# An antibody against a CopY regulator, round by round

Our target is a CopY family transcriptional regulator from Eubacteriales. The site we'll look at spans two helices and the neighbouring strands and loops, mixing charged and hydrophobic side chains.

Here is the target: MRTRLSQTEHEIMEFFWDAQKEYDFKELMQHFNEDGGKEWKKQTLNTFLSRLLDKGLLKRRMEGRKAYYRYRLDRKQYEQEKAKEVLENGYDGKISHFIAALTGNDSISDADEQELMEYIQKM

And here is our starting antibody Fv: VH: QVQLQQSGPRLVRPSQTLSLTCAISGDSISNLYHEWSWIRQSPSRGLEWLGRTEAYDSGDNDYAVSVKSRITVNPDTSRNQFTLQLNSVTPEDTALYYCARTHIGLSRRAFSYWGQGTLVTVSS VL: QSALTQPASVSGSPGQSITISCTGTSSNIGQFESVTWYQQHPDKAPKVLLYYVSERPSGVSSRFSGSKSGNTASLTISGLQAEDQADYHCSSLDDNLGWVFGGGTKLTVL

The predicted pose of the binder on its target:
């Protein structure tokens, strides 16, 4: 799926979500290579950043010729968008279709049912 | 049902400021997942993206290089609308102007909702 | 000049397949998957046909398909019909994080 994050893309986003600030390209290279043990060439990191910009999960601003990156959606917002996409792409946007697929036509546990009903009622 | 309704003058004199408004119904300008843009269309240049705003992240705007020195796109959260101001217009700014919405994030990053269009003529 | 290059016009007969090209650079189509095709009938706003190169929104006919290779994206319309007569525009995200468009292609159905 085009909209899913690869393992590496997710690792990069976890870094941004934990850090909660802007980074330039050099700082990102330092973090992932020197501190994180990756052996990425500049083009490799550029490719991942471009993919995350393309997906709208990162933003970039320019200050002269220097690019600065930050997250566009925080972790909670990302998880909400991912959940909506699962429903729309595979279940016609319907929670009932998702539940039917998840259970395989078997009943859900009483505990899970109660928890789901309580959540729905709070909505 | 999302609708974008445009308003503003259809004739503007050279050197003046072109101002257009896009009112939003069925959605919020502050929606976390939406960007709001102005796009214009002319026979000589076709479709041309001008700029965007993300009202949820106030003041975070991007503009096309060709108009960057003259353009401002402002959100108005209290009226659920956004505006285009294009300063120092010339006849080359004559075009059909559209406002449009893009969904941000994992899905459907395209201009799926458009206003009705406003034909603006820049002439003496 | 448009940032993306499209043929000015294309024609085909009902039932045929036609392809419209959209050529950009490594700063846009070559780098990004946010490549969109729009259909525009006279006096109407553009309508999304394909996004992310090849994804069809709900309600768009499977006769419309898309691909890209290098810096060129392609829209293919199979089983051409009279109502397909329209202008077709491509767009891409660009390295400046704005959007760039092609000059448009007028499709005539003979």
């Amino acid at each position: 799926m085009r909209t899913r994050l690869s393992q590496t893309e997710h690792e990069i986003m976890e870094f941004f979500w934990d850090a909660q600030k802007e980074y330039d390209f050099k700082e990102l290279m330092q973090h992932f290579n020197e501190d994180g043990g990756k052996e990425w060439k500049k083009q490799t990191l550029n490719t991942f950043l471009s993919r995350l910009l393309d997906k709208g999960l990162l933003k970039r601003r320019m200050e002269g010729r220097k690019a600065y990156y930050r997250y566009r959606l925080d972790r909670k917002q990302y998880e909400q968008e991912k959940a909506k996409e699962v429903l729309e792409n595979g279940y016609d946007g319907k929670i009932s279709h998702f539940i039917a697929a998840l259970t395989g036509n078997d009943s859900i546990s009483d505990a899970d049912e109660q928890e789901l009903m309580e959540y729905i009622q709070k909505m | 049902q999302v609708q974008l309704q445009q308003s503003g003058p259809r004739l503007v004199r050279p050197s003046q400021t072109l101002s257009l408004t896009c009112a939003i119904s069925g959605d919020s300008i502050s929606n976390l997942y939406h960007e709001w843009s102005w796009i214009r269309q002319s026979p000589s240049r076709g479709l041309e993206w001008l700029g965007r705003t993300e009202a949820y992240d106030s003041g975070d705007n991007d503009y096309a290089v060709s108009v960057k020195s003259r353009i401002t796109v402002n959100p108005d959260t209290s009226r659920n609308q956004f505006t285009l101001q294009l300063n120092s217009v010339t006849p080359e700014d004559t075009a059909l102007y559209y406002c449009a919405r893009t969904h941000i994030g994992l899905s459907r990053r395209a201009f799926s909702y458009w206003g009705q269009g406003t034909l603006v003529t820049v002439s003496s | 000049q448009s940032a993306l290059t499209q043929p000015a016009s294309v024609s085909g007969s009902p039932g045929q397949s036609i392809t419209i090209s959209c050529t950009g650079t490594s700063s846009n189509i070559g780098q990004f998957e946010s490549v969109t095709w729009y259909q525009q009938h006279p006096d109407k706003a553009p309508k999304v046909l394909l996004y992310y190169v090849s994804e069809r929104p709900s309600g768009v006919s499977s006769r419309f398909s898309g691909s890209k290779s290098g810096n060129t994206a392609s829209l293919t319309i199979s089983g051409l019909q009279a109502e397909d007569q329209a202008d077709y525009h491509c767009s891409s995200l660009d390295d400046n994080l704005g959007w760039v468009f092609g000059g448009g292609t007028k499709l005539t159905v003979l």

Every complex we discuss is a model, and every binding outcome is predicted rather than measured. Antibody residues carry H: or L: for the heavy or light chain, numbered sequentially along each; target residues have no prefix. Each round builds on, and is compared with, the best design so far, which we'll call the reference.

## Round 1

We begin with H:leucine 106 to isoleucine. In CDR-H3, the leucine rests against Thr3, Leu57, Tyr78, Glu81 and Lys82.

The result is a predicted loss. Isoleucine picks up Arg2 and Lys55 but leaves Glu81 and Lys82, and L:Leu97 loses Leu53. Branching nearer the backbone probably fits less well against the helix.

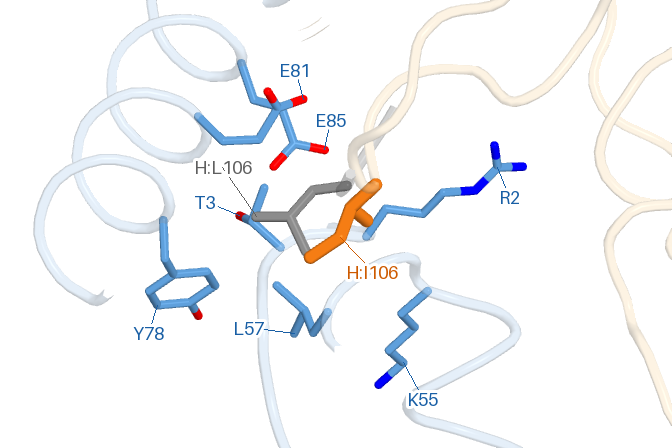
H:leucine 106 to isoleucine near Leu57, Tyr78 and Glu81, with the old side chain gray, the new one orange and target residues blue. Dashes in these pictures mark polar contacts in a single prediction; the text follows the consensus of the predictions, so the two can differ.

## Round 2

Now we combine H:tyrosine 33 to leucine, H:glutamate 54 to asparagine and H:glycine 105 to alanine. The tyrosine lies against Leu73, Gln77 and Glu81 and hydrogen-bonds to Gln80. The glutamate forms salt bridges with Lys59 and Arg72, while the glycine grazes Lys55, Gly56 and Leu73.

The combination is predicted to be deleterious. No reliable binding arrangement emerges, and we cannot single out a cause.

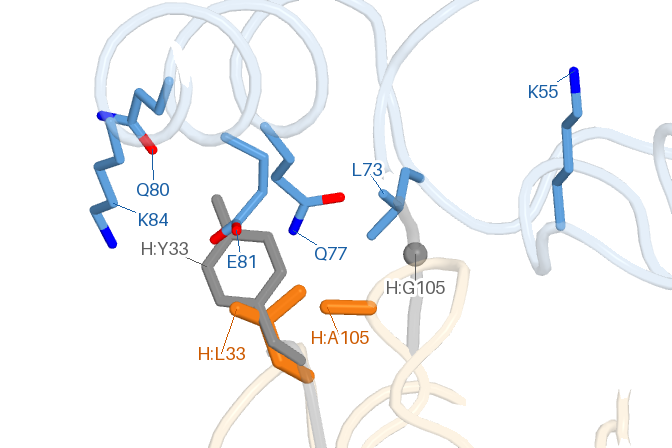
H:tyrosine 33 to leucine and H:glycine 105 to alanine, with Lys55, Leu73 and Gln80.

## Round 3

Next is H:leucine 106 to arginine, at the position beside Leu57, Tyr78 and Glu81.

This is a poorer predicted binder, and its placement is uncertain. Despite the nearby glutamate, a long, charged side chain may be ill suited to leucine's nonpolar contacts.

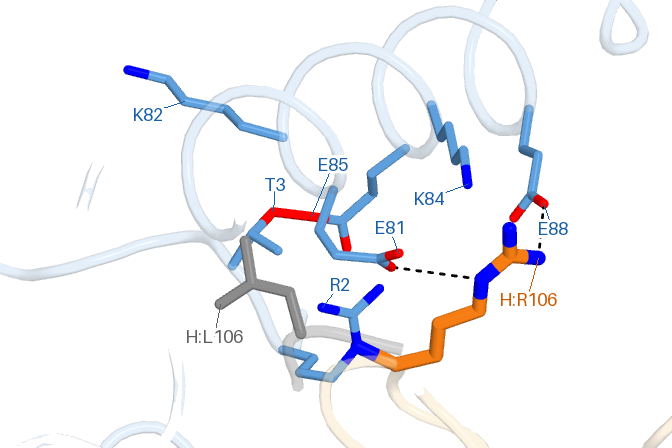
H:leucine 106 to arginine, near Glu81, Lys82 and Glu85.

## Round 4

What about H:leucine 106 to histidine, among those same neighbours?

It is predicted to diminish binding, and the model offers no dependable contacts. A flat, polar ring is plausibly a poor substitute for an aliphatic side chain.

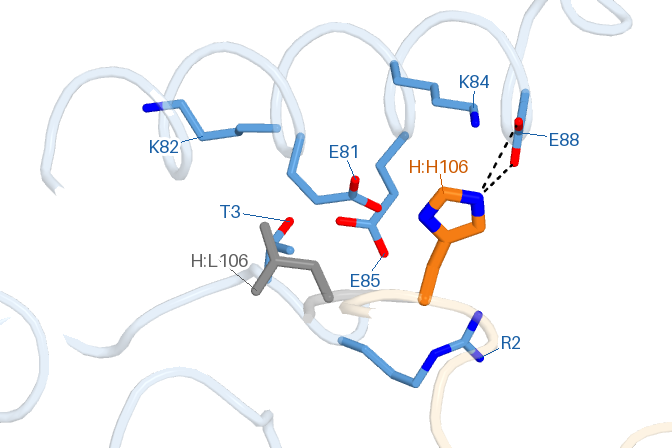
H:leucine 106 to histidine, near Thr3, Glu81 and Lys82.

## Round 5

Consider H:tyrosine 33 to isoleucine, replacing the CDR-H1 residue that meets Leu73, Gln77, Gln80 and Glu81.

This is predicted to be advantageous and becomes the reference. Isoleucine retains Leu73 and Glu81, and H:Gly105 gains a backbone-to-backbone hydrogen bond with Lys55. Meanwhile, H:Leu32 loses its hydrogen bond to Arg72, and H:Arg108 its salt bridge with Glu88. The benefit may come from how the loops resettle.

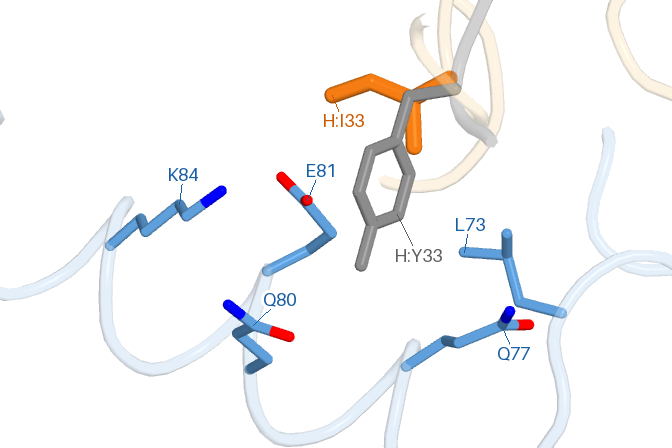
H:tyrosine 33 to isoleucine, beside Leu73, Gln77, Gln80 and Glu81.

## Round 6

Here we make H:glutamate 35 to glutamine, H:glycine 105 to aspartate and L:glutamate 55 to arginine. H:Glu35 pairs with Arg72, H:Gly105 bonds to the Lys55 backbone, and L:Glu55 has no consistent partner.

We get a large predicted loss, with no trustworthy pose. Removing a salt bridge or crowding the glycine's space could contribute, but the effects are entangled.

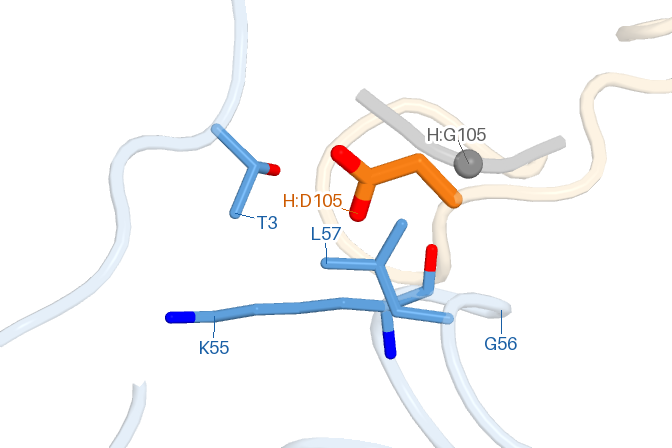
H:glycine 105 to aspartate, laid onto the reference pose near Lys55, Gly56 and Leu57.

## Round 7

We turn to CDR-L1 with L:phenylalanine 32 to asparagine. The ring sits against Asp54.

The replacement is predicted to be severely damaging. Asparagine finds no lasting contact, and the antibody shifts, losing the links from H:Glu35 to Arg72, H:Glu54 to Lys59 and H:Gly105 to Lys55. The ring may therefore help position the whole Fv.

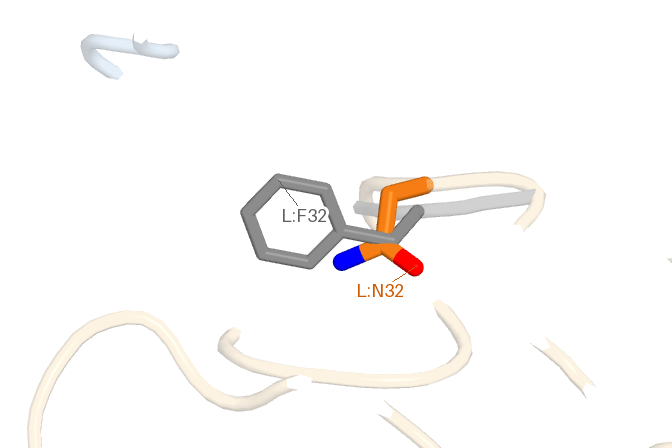
L:phenylalanine 32 to asparagine, with the old binder laid onto the new pose.

## Round 8

Next door, we try L:glutamate 33 to aspartate. The glutamate hydrogen-bonds to Asp54 through its own backbone.

Predicted binding diminishes sharply, and the complex is poorly defined. A backbone contact doesn't explain this; perhaps the shorter side chain alters the loop's shape.

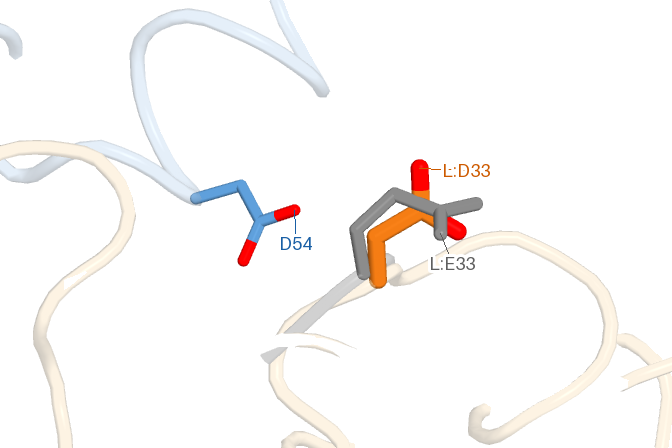
L:glutamate 33 to aspartate, laid onto the reference pose beside Asp54.

## Round 9

Now take H:glutamate 35 to tryptophan, where the glutamate forms a salt bridge with Arg72.

This is a far poorer predicted binder, without a convincing placement. Lost charge pairing and added bulk are both plausible causes.

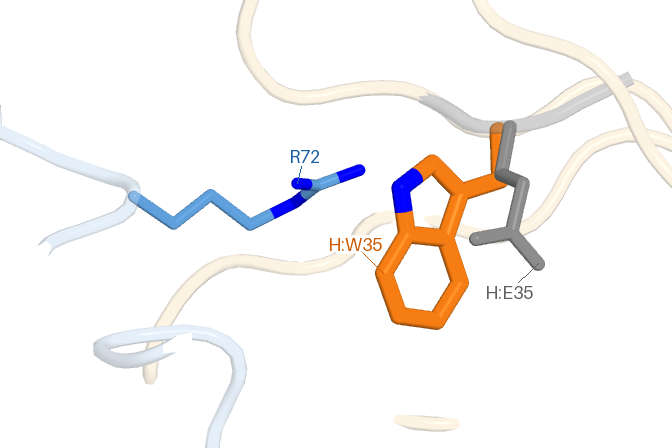
H:glutamate 35 to tryptophan, beside Arg72.

## Round 10

We combine H:glutamate 54 to isoleucine, L:aspartate 95 to serine and L:leucine 97 to phenylalanine. The glutamate pairs with Lys59 and Arg72. In CDR-L3, the aspartate holds Arg60 by a salt bridge and a backbone hydrogen bond, and the leucine leans on Leu53 and Arg60.

Together they are predicted to be strongly deleterious, and the pose is unresolved. Disruption around Arg60 is one possibility, though no replacement is isolated.

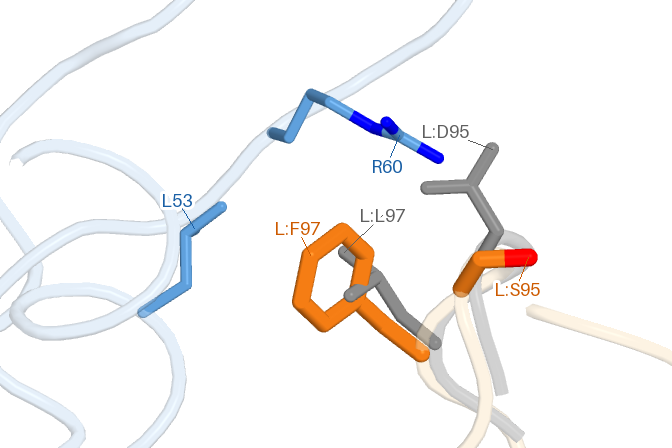
L:leucine 97 to phenylalanine and L:aspartate 95 to serine, with Leu53 and Arg60.

## Round 11

This round brings H:leucine 32 to valine, H:isoleucine 33 to tyrosine and H:tyrosine 56 to glycine. The leucine touches Gln77, the isoleucine meets Leu73 and Glu81, and H:Tyr56 has no persistent contact.

The set is a predicted gain and becomes our reference. H:Tyr33 lies against Leu73, Gln77 and Glu81, hydrogen-bonding to Gln80 and the Gln77 backbone, while H:His103 gains a hydrogen bond to Glu81. Valine only brushes Leu73 and Gln77, and glycine has no regular partner. Since isoleucine was favored in round 5, tyrosine's value may depend on its neighbours, or the other replacements may supply the gain.

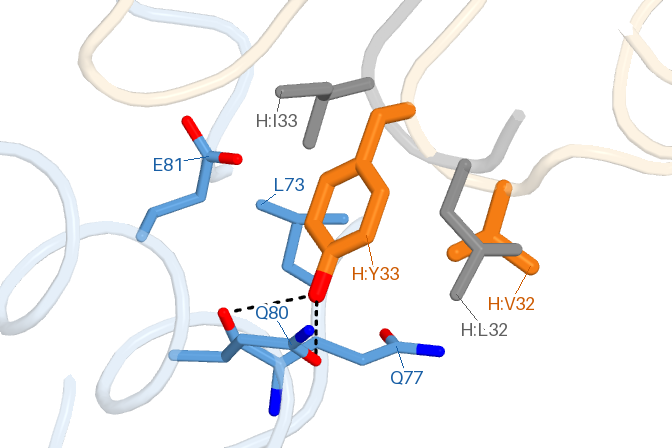
H:isoleucine 33 to tyrosine and H:leucine 32 to valine, with Leu73, Gln77, Gln80 and Glu81.

## Round 12

Next comes H:histidine 103 to asparagine, at the residue that hydrogen-bonds to Glu81.

It is predicted to be neutral, so the reference stands. That bond disappears, as does the one from H:Tyr33 to Gln80, but H:Ile104 now meets Leu73, which may compensate.

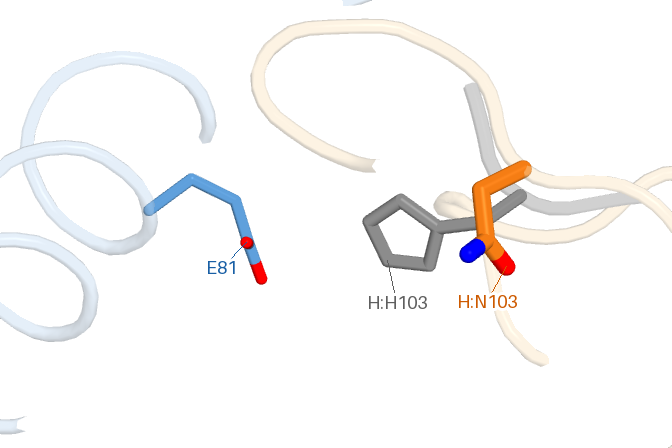
H:histidine 103 to asparagine, beside Glu81.

## Round 13

What about L:serine 34 to phenylalanine? The serine hydrogen-bonds to Asp54 through both its backbone and its hydroxyl.

The predicted loss is large, leaving no credible pose. Phenylalanine lacks the hydroxyl and is probably too bulky for this close approach.

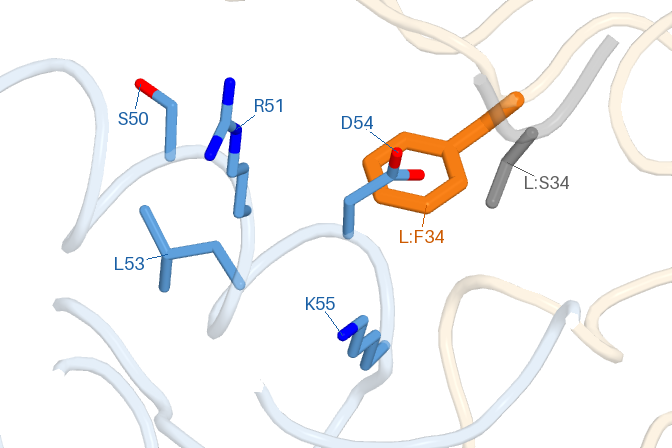
L:serine 34 to phenylalanine, laid onto the reference pose near Leu53, Asp54 and Lys55.

## Round 14

In CDR-H3, we try H:isoleucine 104 to valine. The isoleucine rests on Arg72.

This is predicted to boost binding, and we carry it forward. Valine only skims Lys55, Gly56, Arg72 and Glu81, but the H:Val32 backbone gains a hydrogen bond to Arg72, and H:Arg109 no longer sits close to that like charge. A smaller side chain may let Arg72 settle more comfortably.

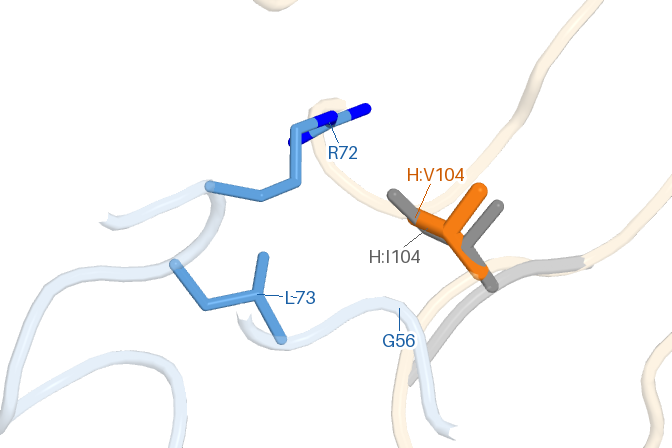
H:isoleucine 104 to valine, near Gly56, Arg72 and Leu73.

## Round 15

Consider H:glutamate 54 to tryptophan, in CDR-H2, where the glutamate bridges Lys59 and Arg72.

It is predicted to be tolerated, with no clear gain, so we keep the reference. Tryptophan lies against Arg72, and H:Asp62 pairs with Lys59. These contacts may offset the costs: H:Val32 loses Arg72 and Gln77, H:Tyr33 loses its bond to the Gln77 backbone, and H:Arg109 again approaches Arg72.

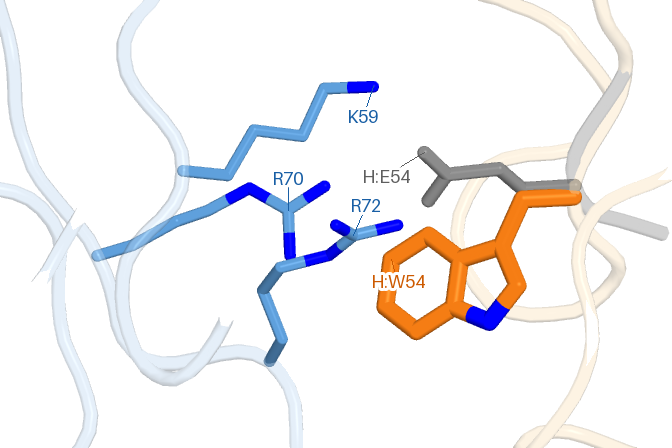
H:glutamate 54 to tryptophan, with Lys59, Arg70 and Arg72.

## Round 16

We combine H:tyrosine 33 to leucine, H:leucine 106 to histidine and L:tyrosine 52 to phenylalanine. H:Tyr33 engages Leu73, Gln77, Gln80 and Glu81; H:Leu106 meets Tyr78, Glu81 and Lys82; L:Tyr52 touches Arg2.

The set is predicted to be highly damaging. Phenylalanine keeps Arg2, but leucine keeps only Leu73 and Glu81. Histidine hydrogen-bonds to Glu81 and trades Tyr78 and Lys82 for Lys84 and Glu85. Elsewhere, H:Val32 loses Gln77, H:Asp60 loses Lys59 and H:His103 loses Glu81. Round 4 suggests the histidine contributes, though its share is unknown.

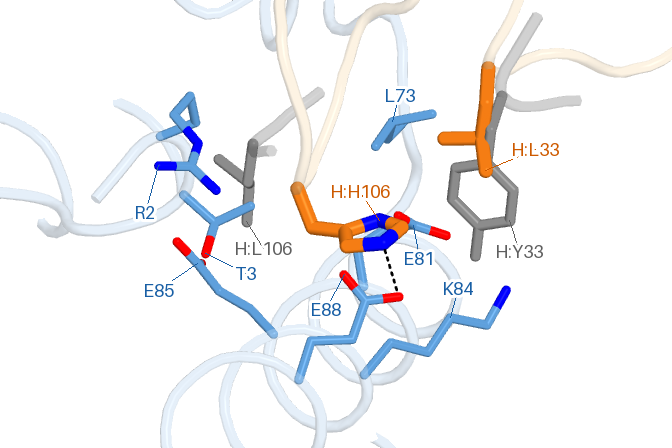
H:leucine 106 to histidine and H:tyrosine 33 to leucine, with Leu73, Glu81, Lys84 and Glu85.

## What this target asks of a binder

Our best design comes from round 14: VH: QVQLQQSGPRLVRPSQTLSLTCAISGDSISNVYHEWSWIRQSPSRGLEWLGRTEAGDSGDNDYAVSVKSRITVNPDTSRNQFTLQLNSVTPEDTALYYCARTHVGLSRRAFSYWGQGTLVTVSS VL: QSALTQPASVSGSPGQSITISCTGTSSNIGQFESVTWYQQHPDKAPKVLLYYVSERPSGVSSRFSGSKSGNTASLTISGLQAEDQADYHCSSLDDNLGWVFGGGTKLTVL

It differs from the start at H:Val32, H:Gly56 and H:Val104, and is a far better predicted binder, with a confidently modelled interface.

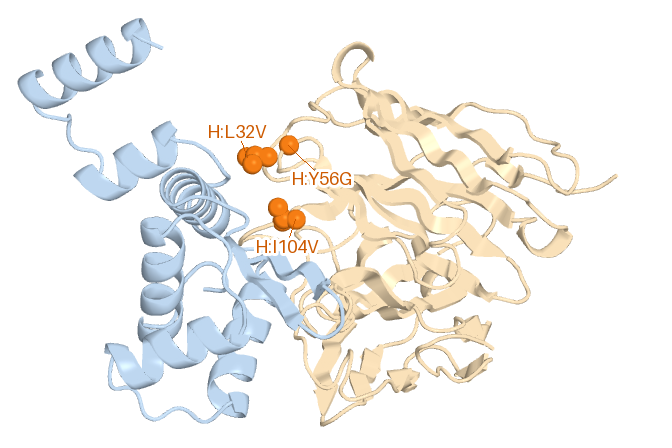
The final complex, with the target pale blue, the binder pale orange and side chains that differ from the start as orange spheres.

So what do the predictions favor? Around Asp54, they favor an aromatic L:Phe32, glutamate at L:33 and a small, hydrogen-bonding L:Ser34. Against the Tyr78 helix they favor leucine at H:106, with H:33 packing against Leu73 as tyrosine or isoleucine. Near Arg72, they favor an acidic H:Glu35 and a compact H:Val104.

Keeping H:Gly105 beside Lys55, and L:Asp95 and L:Leu97 on Arg60, looks prudent, although that evidence comes only from combined replacements. There is some freedom at H:54 and H:103, where tryptophan and asparagine, respectively, are predicted to be tolerated. The predictions argue against polar or beta-branched side chains at H:106, bulky rings at H:35 or L:34, and even a conservative shortening at L:33.